# Changing an antibody Fv at its interface with DsrE

The target was the bacterial sulfur reduction protein DsrE, possibly a single domain of it: MPASHLVETAGKKLGILILSRQPASVLEAISGLCCEAARRGVEVEMFLMGDGVLHLGDPHLEEALKQGARISFCALNAIQRGLDQNPQYPWGAEESSQYELACIVERADRFLSLT

The starting Fv, numbered sequentially along each chain, was: VH: QVQLQESGPGLVKPSETLSLTCTVSGGSRKTSLALAGWIRQPPGKGLEWIGSIRSDGSTNYNPSLKSRVTISVDTSKNQFSLKMNSMTAADTAVYYCARLDDYFDGGNIDTYSVVIIYWGQGTLVTVSS VL: QSALTQPPSVSGAPGQRVAISCTGSSANIGAGSAVHWYQQLPRTAPKLLIYGNDERISGVPDRFSGSQSGTSASLVITGLQPEDEADYFCQSYDSSSSQLVFGTGTKVTVL

Modelled complex:
Amino acid sequence: MPASHLVETAGKKLGILILSRQPASVLEAISGLCCEAARRGVEVEMFLMGDGVLHLGDPHLEEALKQGARISFCALNAIQRGLDQNPQYPWGAEESSQYELACIVERADRFLSLT
Amino acid sequence: QVQLQESGPGLVKPSETLSLTCTVSGGSRKTSLALAGWIRQPPGKGLEWIGSIRSDGSTNYNPSLKSRVTISVDTSKNQFSLKMNSMTAADTAVYYCARLDDYFDGGNIDTYSVVIIYWGQGTLVTVSS
Amino acid sequence: QSALTQPPSVSGAPGQRVAISCTGSSANIGAGSAVHWYQQLPRTAPKLLIYGNDERISGVPDRFSGSQSGTSASLVITGLQPEDEADYFCQSYDSSSSQLVFGTGTKVTVL
């Protein structure tokens, strides 16, 4: 059962929405989740919008990227907050729109929302 | 910082084809669901949308121009282009490439709009005999 | 012809208030398609000023405000400054024709 459980998760997709600012402990937990997902062959697609875009460049999200998570965000929310003025923008994430969130939800086998 | 730059000839003879390219720099190397487009402005006049393209190649054109316009994308070069056939003096304008975004007011799918988030600097195209 | 209608020009003295109307139809603004505003300084490309009817972009002073009601939208500039002298365009999306539609443009003059 343990080996068959790991095979059942391979190729699965986990969607994560970060809609607002989160405590560092929550971002640390998300980074750990992305690490475990990588070990199990689960693809992580994360979307930032609203004040959640303020986490661009956070070390925990940079670690998630290193573990293979795909991070995208609402460009309008970032531009409104001046994040595109930073030389490091977009910190390895992908500029996108709310349309991408709908696509992530449709693709996901499991979906986690942090409101 | 994301920047858009138009390139192409500034002078086109009547009946010939305009060909412009827009190069996008300063953004993520990997772009999903990018929406880009072309807008023009005759000297001293208003703005006219020419058409849009997504990174998957799907297009939407201004119906008044559709028969003469082709927009294409090369995602490997982070470029998109405009071709406009049968140019006349009325087509003399500043041509802008642009990055666009889908917008839904309050997340309501029934409230679809499109916003232009980045503009190129524009290139004057003159159609002259 | 799916243009949004704007007054050709408005003017005010420094410190005054000016308002720019943007009139559409039931197929665009009246269908719930948000209005976006662009500022075009002389001899420059337009830039996004306000999106989603009333959301200011970073760096835009709070003396700029937008609103929408029915089939129309409005951009208001309070405390008018000389650097506000520019052309202003509204823009929306027309769902009946699947087109981006621009306003006719308004030149703001600071007296």

All structures and binding outcomes here were computed, and none was measured.

## Mutant 1

The first mutant was VH p.Arg99His + VL p.Tyr51Ile. VH Arg99 had formed a salt bridge with target Glu95, while framework VL Tyr51 lay against target Leu76 and hydrogen-bonded to Gln80. Carrying these changes, the Fv was predicted to bind far worse than the starting design. No reliable pose emerged. Losing the charge or the phenol ring could have been responsible.

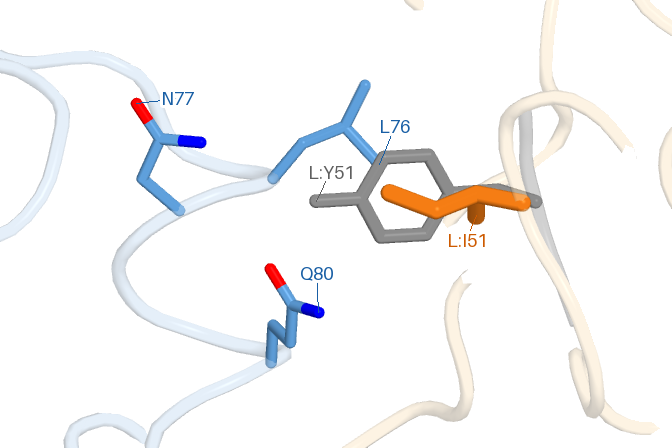
VL p.Tyr51Ile overlaid on the earlier pose near target Leu76, Asn77 and Gln80, with the old side chain gray, the new orange and the target blue. Each close-up shows one of several predicted models, with close polar atoms joined by dashes; the text counts only contacts that most of the models share.

## Mutant 2

VH p.Tyr118Lys replaced a CDR-H3 ring that touched target Ile79 and hydrogen-bonded to Glu95. What it produced was weaker predicted binding. The complex could not be placed confidently, but a positive charge near Glu95 was apparently not enough to replace tyrosine.

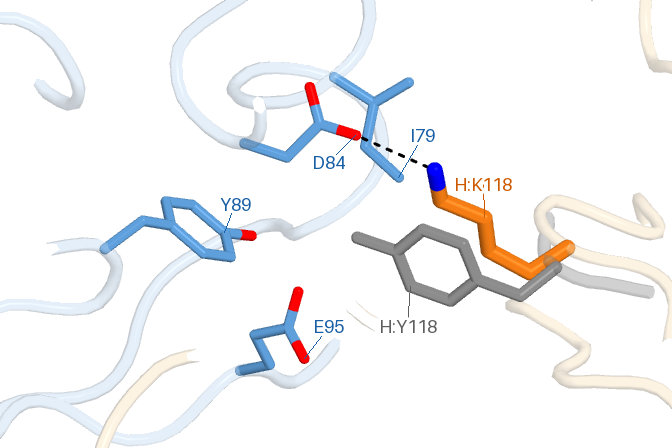
VH p.Tyr118Lys with target Ile79, Asp84, Tyr89 and Glu95.

## Mutant 3

VH p.Leu33Ser changed a CDR-H1 residue resting on target Tyr99 and Cys103. Incorporating it boosted predicted affinity, making this the running best. Serine still touched Tyr99 and added hydrogen bonds to target Ser96 and Glu100, polar partners that a leucine side chain cannot satisfy. Its smaller size may also have let neighboring loops settle: VH Arg54 reached target Tyr99, VH Asp102 bonded to Ser97, and VH Phe104 met Gln98.

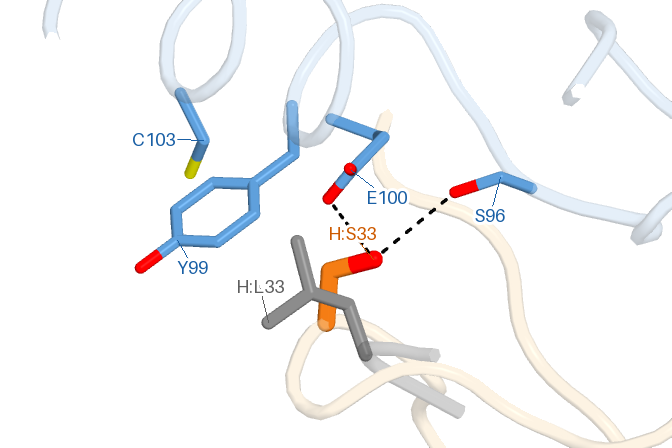
VH p.Leu33Ser with target Ser96, Tyr99, Glu100 and Cys103.

## Mutant 4

VH p.Arg29Ile + p.Ser33Asn paired a position lacking steady target contact with the serine bonded to target Ser96 and Glu100. Predicted engagement of the target persisted essentially unchanged, and the running best stood. Asparagine kept the Glu100 bond and Tyr99 contact, suggesting that another compact polar residue could serve without the Ser96 bond.

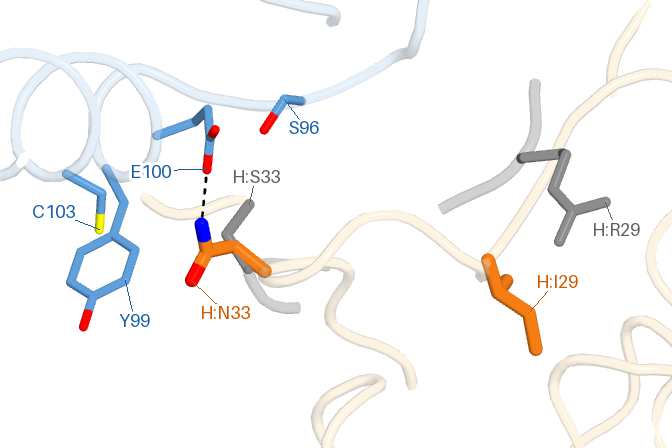
VH p.Arg29Ile + p.Ser33Asn with target Ser96, Tyr99, Glu100 and Cys103.

## Mutant 5

VH p.Ser33Gly + p.Asp101His removed that same serine and an aspartate lying against target Leu76 and Ser97. With these changes, modelled affinity stayed about where it was, and neither was kept. Glycine only grazed the target, but histidine and VH Ser32 hydrogen-bonded to target Ser96, perhaps compensating. VH Arg54 also left target Tyr99, and VH Tyr118 lost its bond to Glu95.

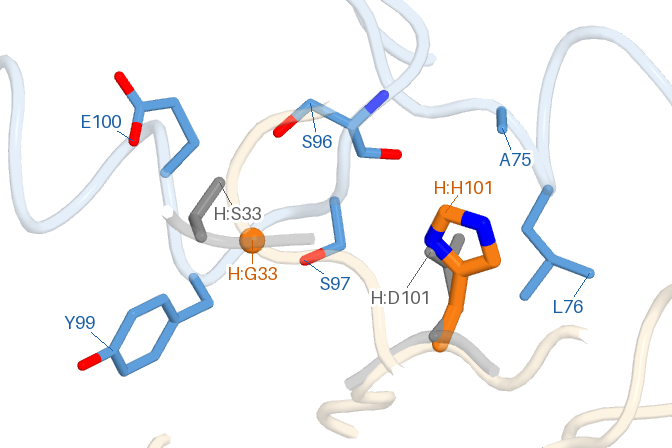
VH p.Ser33Gly + p.Asp101His with target Ala75, Leu76, Ser96, Ser97, Tyr99 and Glu100.

## Mutant 6

VH p.Arg99Glu + VL p.Ser58Asn reversed the charge facing target Glu95 and replaced a CDR-L2 serine bonded backbone to backbone with target Gln80. Carrying both, the Fv was expected to bind like the running best, which remained in place. Glutamate sat near the like-charged Glu95, while asparagine preserved the backbone bond and reached target Arg81 and Gly82. These contacts and new CDR-H1 hydrogen bonds may have offset the repulsion. The salt bridge thus seemed dispensable here.

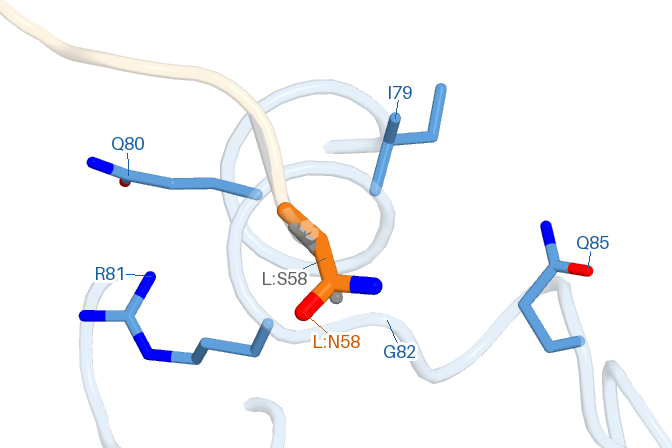
VL p.Ser58Asn with target Ile79, Gln80, Arg81, Gly82 and Gln85.

## Mutant 7

VH p.Arg29Ile + VL p.Ala34Gly altered CDR-H1 and CDR-L1 residues with no steady hold on the target. The result was tighter predicted binding, and both were carried forward. Neither new residue made steady contact either. Elsewhere, VH Thr31 hydrogen-bonded to target Glu94 and VH Gln1 to the backbone of Gln85, while the VH Arg99 salt bridge disappeared. The effect was presumably indirect, perhaps through loop shape.

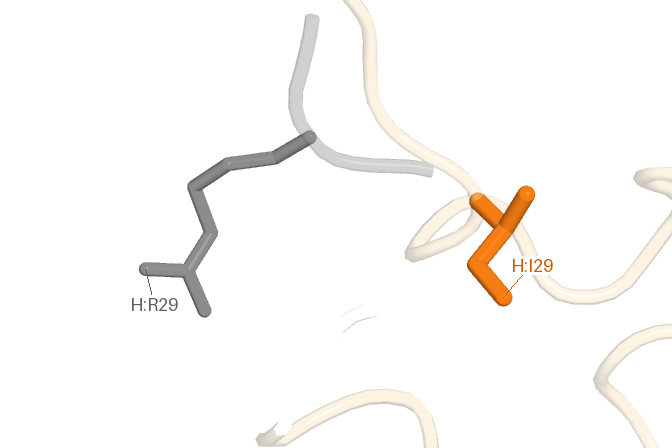
VH p.Arg29Ile, with the old binder overlaid on the new pose and no target residue close enough to draw.

## Mutant 8

This mutant combined VH p.Asp102Gln + p.Ile117Val + p.Tyr118Ala + VL p.Ile57Pro. On the target, VH Asp102 had engaged Ser97 and Tyr99, and VH Ile117 had covered Leu76 and Ile79. VH Tyr118 and VL Ile57 also touched Ile79, with the tyrosine bonding to Glu95. Incorporating all four sharply reduced predicted affinity, and they were dropped. No dependable pose was found. Stripping nonpolar bulk from around Ile79 was a plausible cause, though no change was isolated.

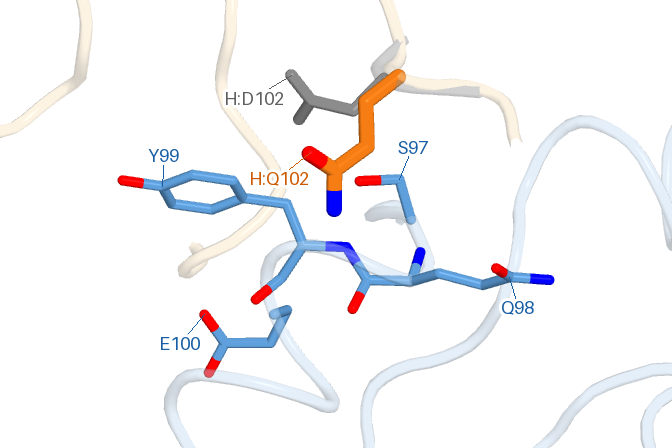
VH p.Asp102Gln overlaid on the earlier pose near target Ser97, Gln98, Tyr99 and Glu100.

## Mutant 9

Next came VH p.Gly107Phe + p.Tyr118Phe + VL p.Tyr51Arg + p.Arg56Leu. VH Gly107 and VL Arg56 had only brushed target Gln98 and Gln80, respectively, whereas the VH tyrosine held Ile79 and Glu95 and the VL tyrosine held Leu76 and Gln80. Predicted engagement waned greatly, leaving the running best intact. Without a trustworthy pose, the cause remained uncertain, but phenylalanine lacks the hydroxyl that could bond to Glu95, and arginine put charge where a ring had covered Leu76.

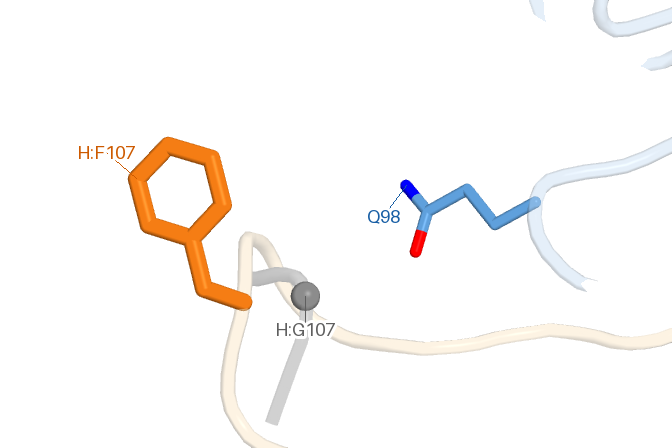
VH p.Gly107Phe overlaid on the earlier pose near target Gln98.

## Mutant 10

VH p.Val115Ile + p.Tyr118Asp changed a valine touching target Leu76 and the tyrosine spanning Ile79 and Glu95. With this pair, computed affinity fell steeply, and it was discarded. The pose was unresolved. Aspartate would have brought negative charge toward Glu95 while abandoning Ile79, although crowding by isoleucine could not be excluded.

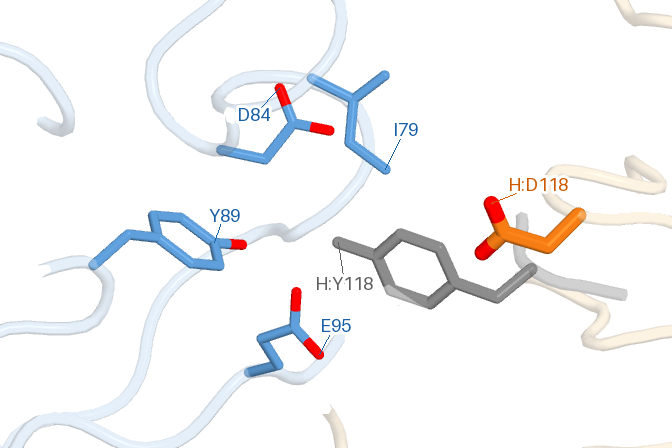
VH p.Tyr118Asp with target Ile79, Asp84, Tyr89 and Glu95.

## Mutant 11

This mutant was VH p.Thr31Ser + p.Gly107Leu + p.Ile109Thr + p.Asp110Gly. VH Thr31 had contacted target Glu94 and Glu100, and VH Gly107 had skimmed Gln98; the other two had no steady partner. Carrying the set, the Fv was predicted to bind better than the running best and replaced it. Leucine reached target Met49, and the backbones of VH Gly106 and Asn108 hydrogen-bonded to target Gln98. Serine made only glancing contact, and VH positions 109 and 110 still had no partner. A better-seated CDR-H3 tip seemed the likely explanation, without any one change earning the credit.

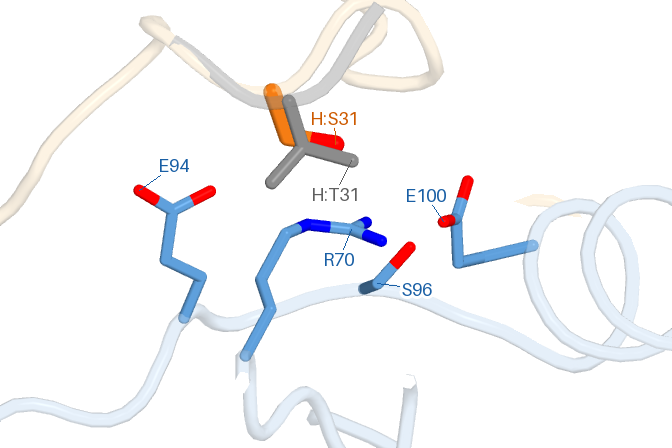
VH p.Thr31Ser with target Arg70, Glu94, Ser96 and Glu100.

## Mutant 12

VH p.Ser55Gly + p.Ile116Pro changed CDR-H2 and CDR-H3 residues without steady target contacts. They produced tighter modelled binding and joined the running best. Neither gained a partner, but VL Tyr51 bonded to target Asn77 and VL Ser58 met Arg81, while VH Ser33 lost its Ser96 bond. Glycine permits unusual turns and proline restricts the backbone, so the loops may have shifted, but the contacts alone did not explain the gain.

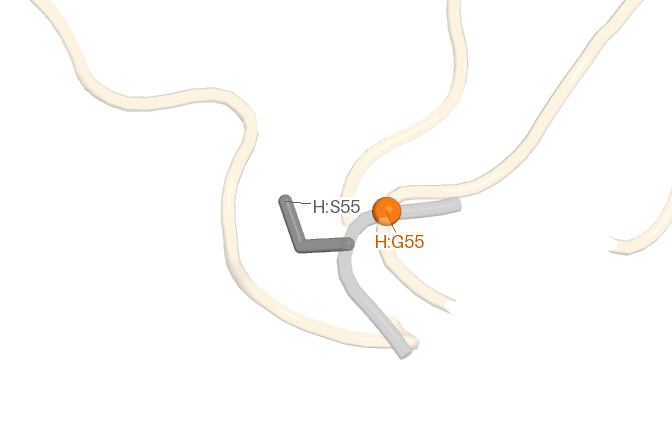
VH p.Ser55Gly, with no target residue close enough to draw.

## Mutant 13

VH p.Ala34Tyr + p.Tyr118Arg replaced an alanine without steady contact and the tyrosine against target Ile79 and Glu95. Incorporating them boosted predicted affinity, and both were retained. Arginine formed a salt bridge with Glu95, and the backbones of VH Phe104 and Asn108 bonded to target Gln98; the new tyrosine found no steady partner. Arginine's flat, hydrogen-bonding guanidinium group may have suited this site better than lysine's amine. However, lysine had been tried in an earlier background, and VH Tyr34 could have helped indirectly.

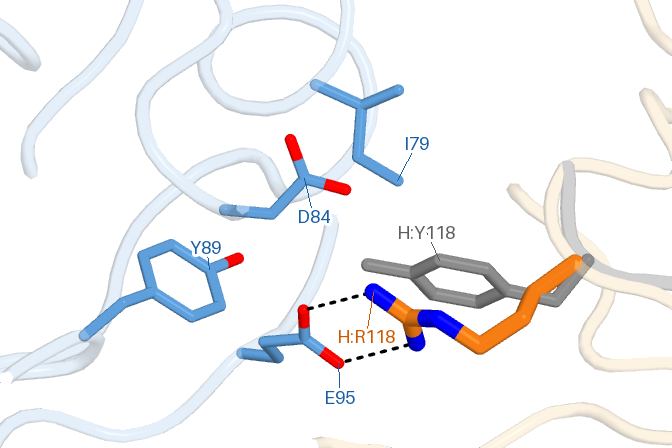
VH p.Tyr118Arg with target Ile79, Asp84, Tyr89 and Glu95.

## Mutant 14

VL p.Tyr51Thr shrank the residue that lay against target Leu76 and Gln80 and hydrogen-bonded to the latter. Predicted engagement waned, and tyrosine was kept. Threonine preserved the hydrogen bond and Leu76 contact but no longer lay along Gln80, while VH Ser33 and Asp102 slipped off target Tyr99. The ring's breadth therefore seemed to matter, consistent with the earlier mutants containing isoleucine or arginine here.

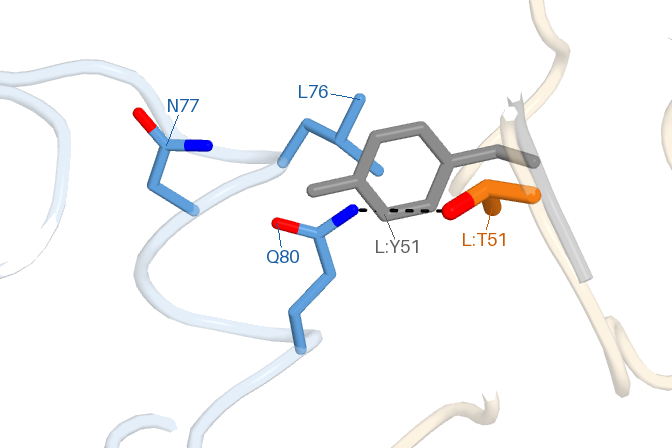
VL p.Tyr51Thr with target Leu76, Asn77 and Gln80.

## Mutant 15

VH p.Arg54Ala + VL p.Ile57Leu changed residues resting on target Tyr99 and Gln80, respectively. With both, predicted affinity fell markedly, and neither was adopted. Leucine still met Gln80, but alanine lost Tyr99, as did VH Asp102, and VH Gly106 and Asn108 lost their backbone bonds to target Gln98. Arginine may have been supporting CDR-H3, though its Tyr99 contact had been expendable in mutant 5 and leucine could have contributed.

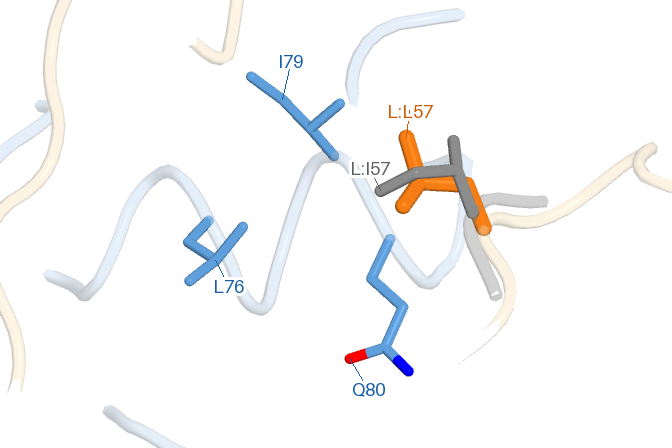
VL p.Ile57Leu with target Leu76, Ile79 and Gln80.

## The final design

Mutant 13 was the best overall, accumulating the changes from mutants 3, 7, 11, 12 and 13. It was predicted to bind far better than the starting Fv, with a confidently modelled interface.

Its sequence was: VH: QVQLQESGPGLVKPSETLSLTCTVSGGSIKSSSYLAGWIRQPPGKGLEWIGSIRGDGSTNYNPSLKSRVTISVDTSKNQFSLKMNSMTAADTAVYYCARLDDYFDGLNTGTYSVVPIRWGQGTLVTVSS VL: QSALTQPPSVSGAPGQRVAISCTGSSANIGAGSGVHWYQQLPRTAPKLLIYGNDERISGVPDRFSGSQSGTSASLVITGLQPEDEADYFCQSYDSSSSQLVFGTGTKVTVL

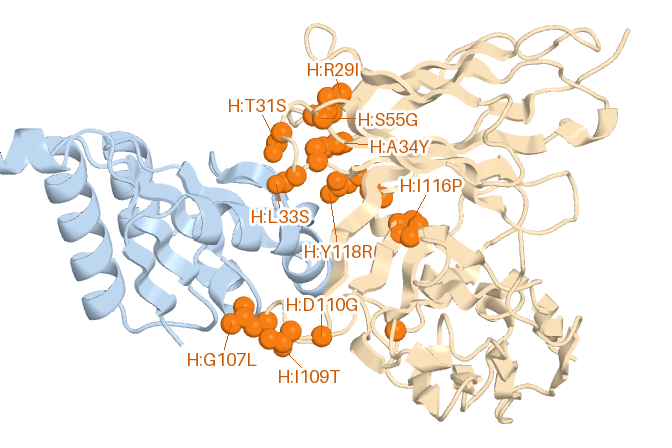
The final complex, with the target pale blue, the binder pale orange and side chains differing from the start as orange spheres.

## What the predictions favored against DsrE

The predictions favored nonpolar cover for target Leu76 and Ile79: VH Ile117 touched both, and VH Tyr103 and VL Tyr51 lay against Leu76. That VL ring also held target Gln80, alongside hydrogen bonds from VL Glu55 and the CDR-L2 backbone. Target Glu95 was paired with arginines at VH 99 and 118, although the former had proved negotiable.

Along target Ser97 to Glu100, the preferred arrangement was a small, ideally polar residue at VH 33, VH Asp102 bonding to Ser97, VH Arg54 against Tyr99, and CDR-H3 backbone bonds to Gln98. Beyond these, VH Leu107 offered an aliphatic side chain to target Leu17 and Met49.

Single changes argued against leucine at VH 33, lysine at VH 118 and threonine at VL 51. Combined changes, less decisively, argued against acidic or purely nonpolar residues at VH 118, shortening VH Arg54, and thinning the cover over target Ile79.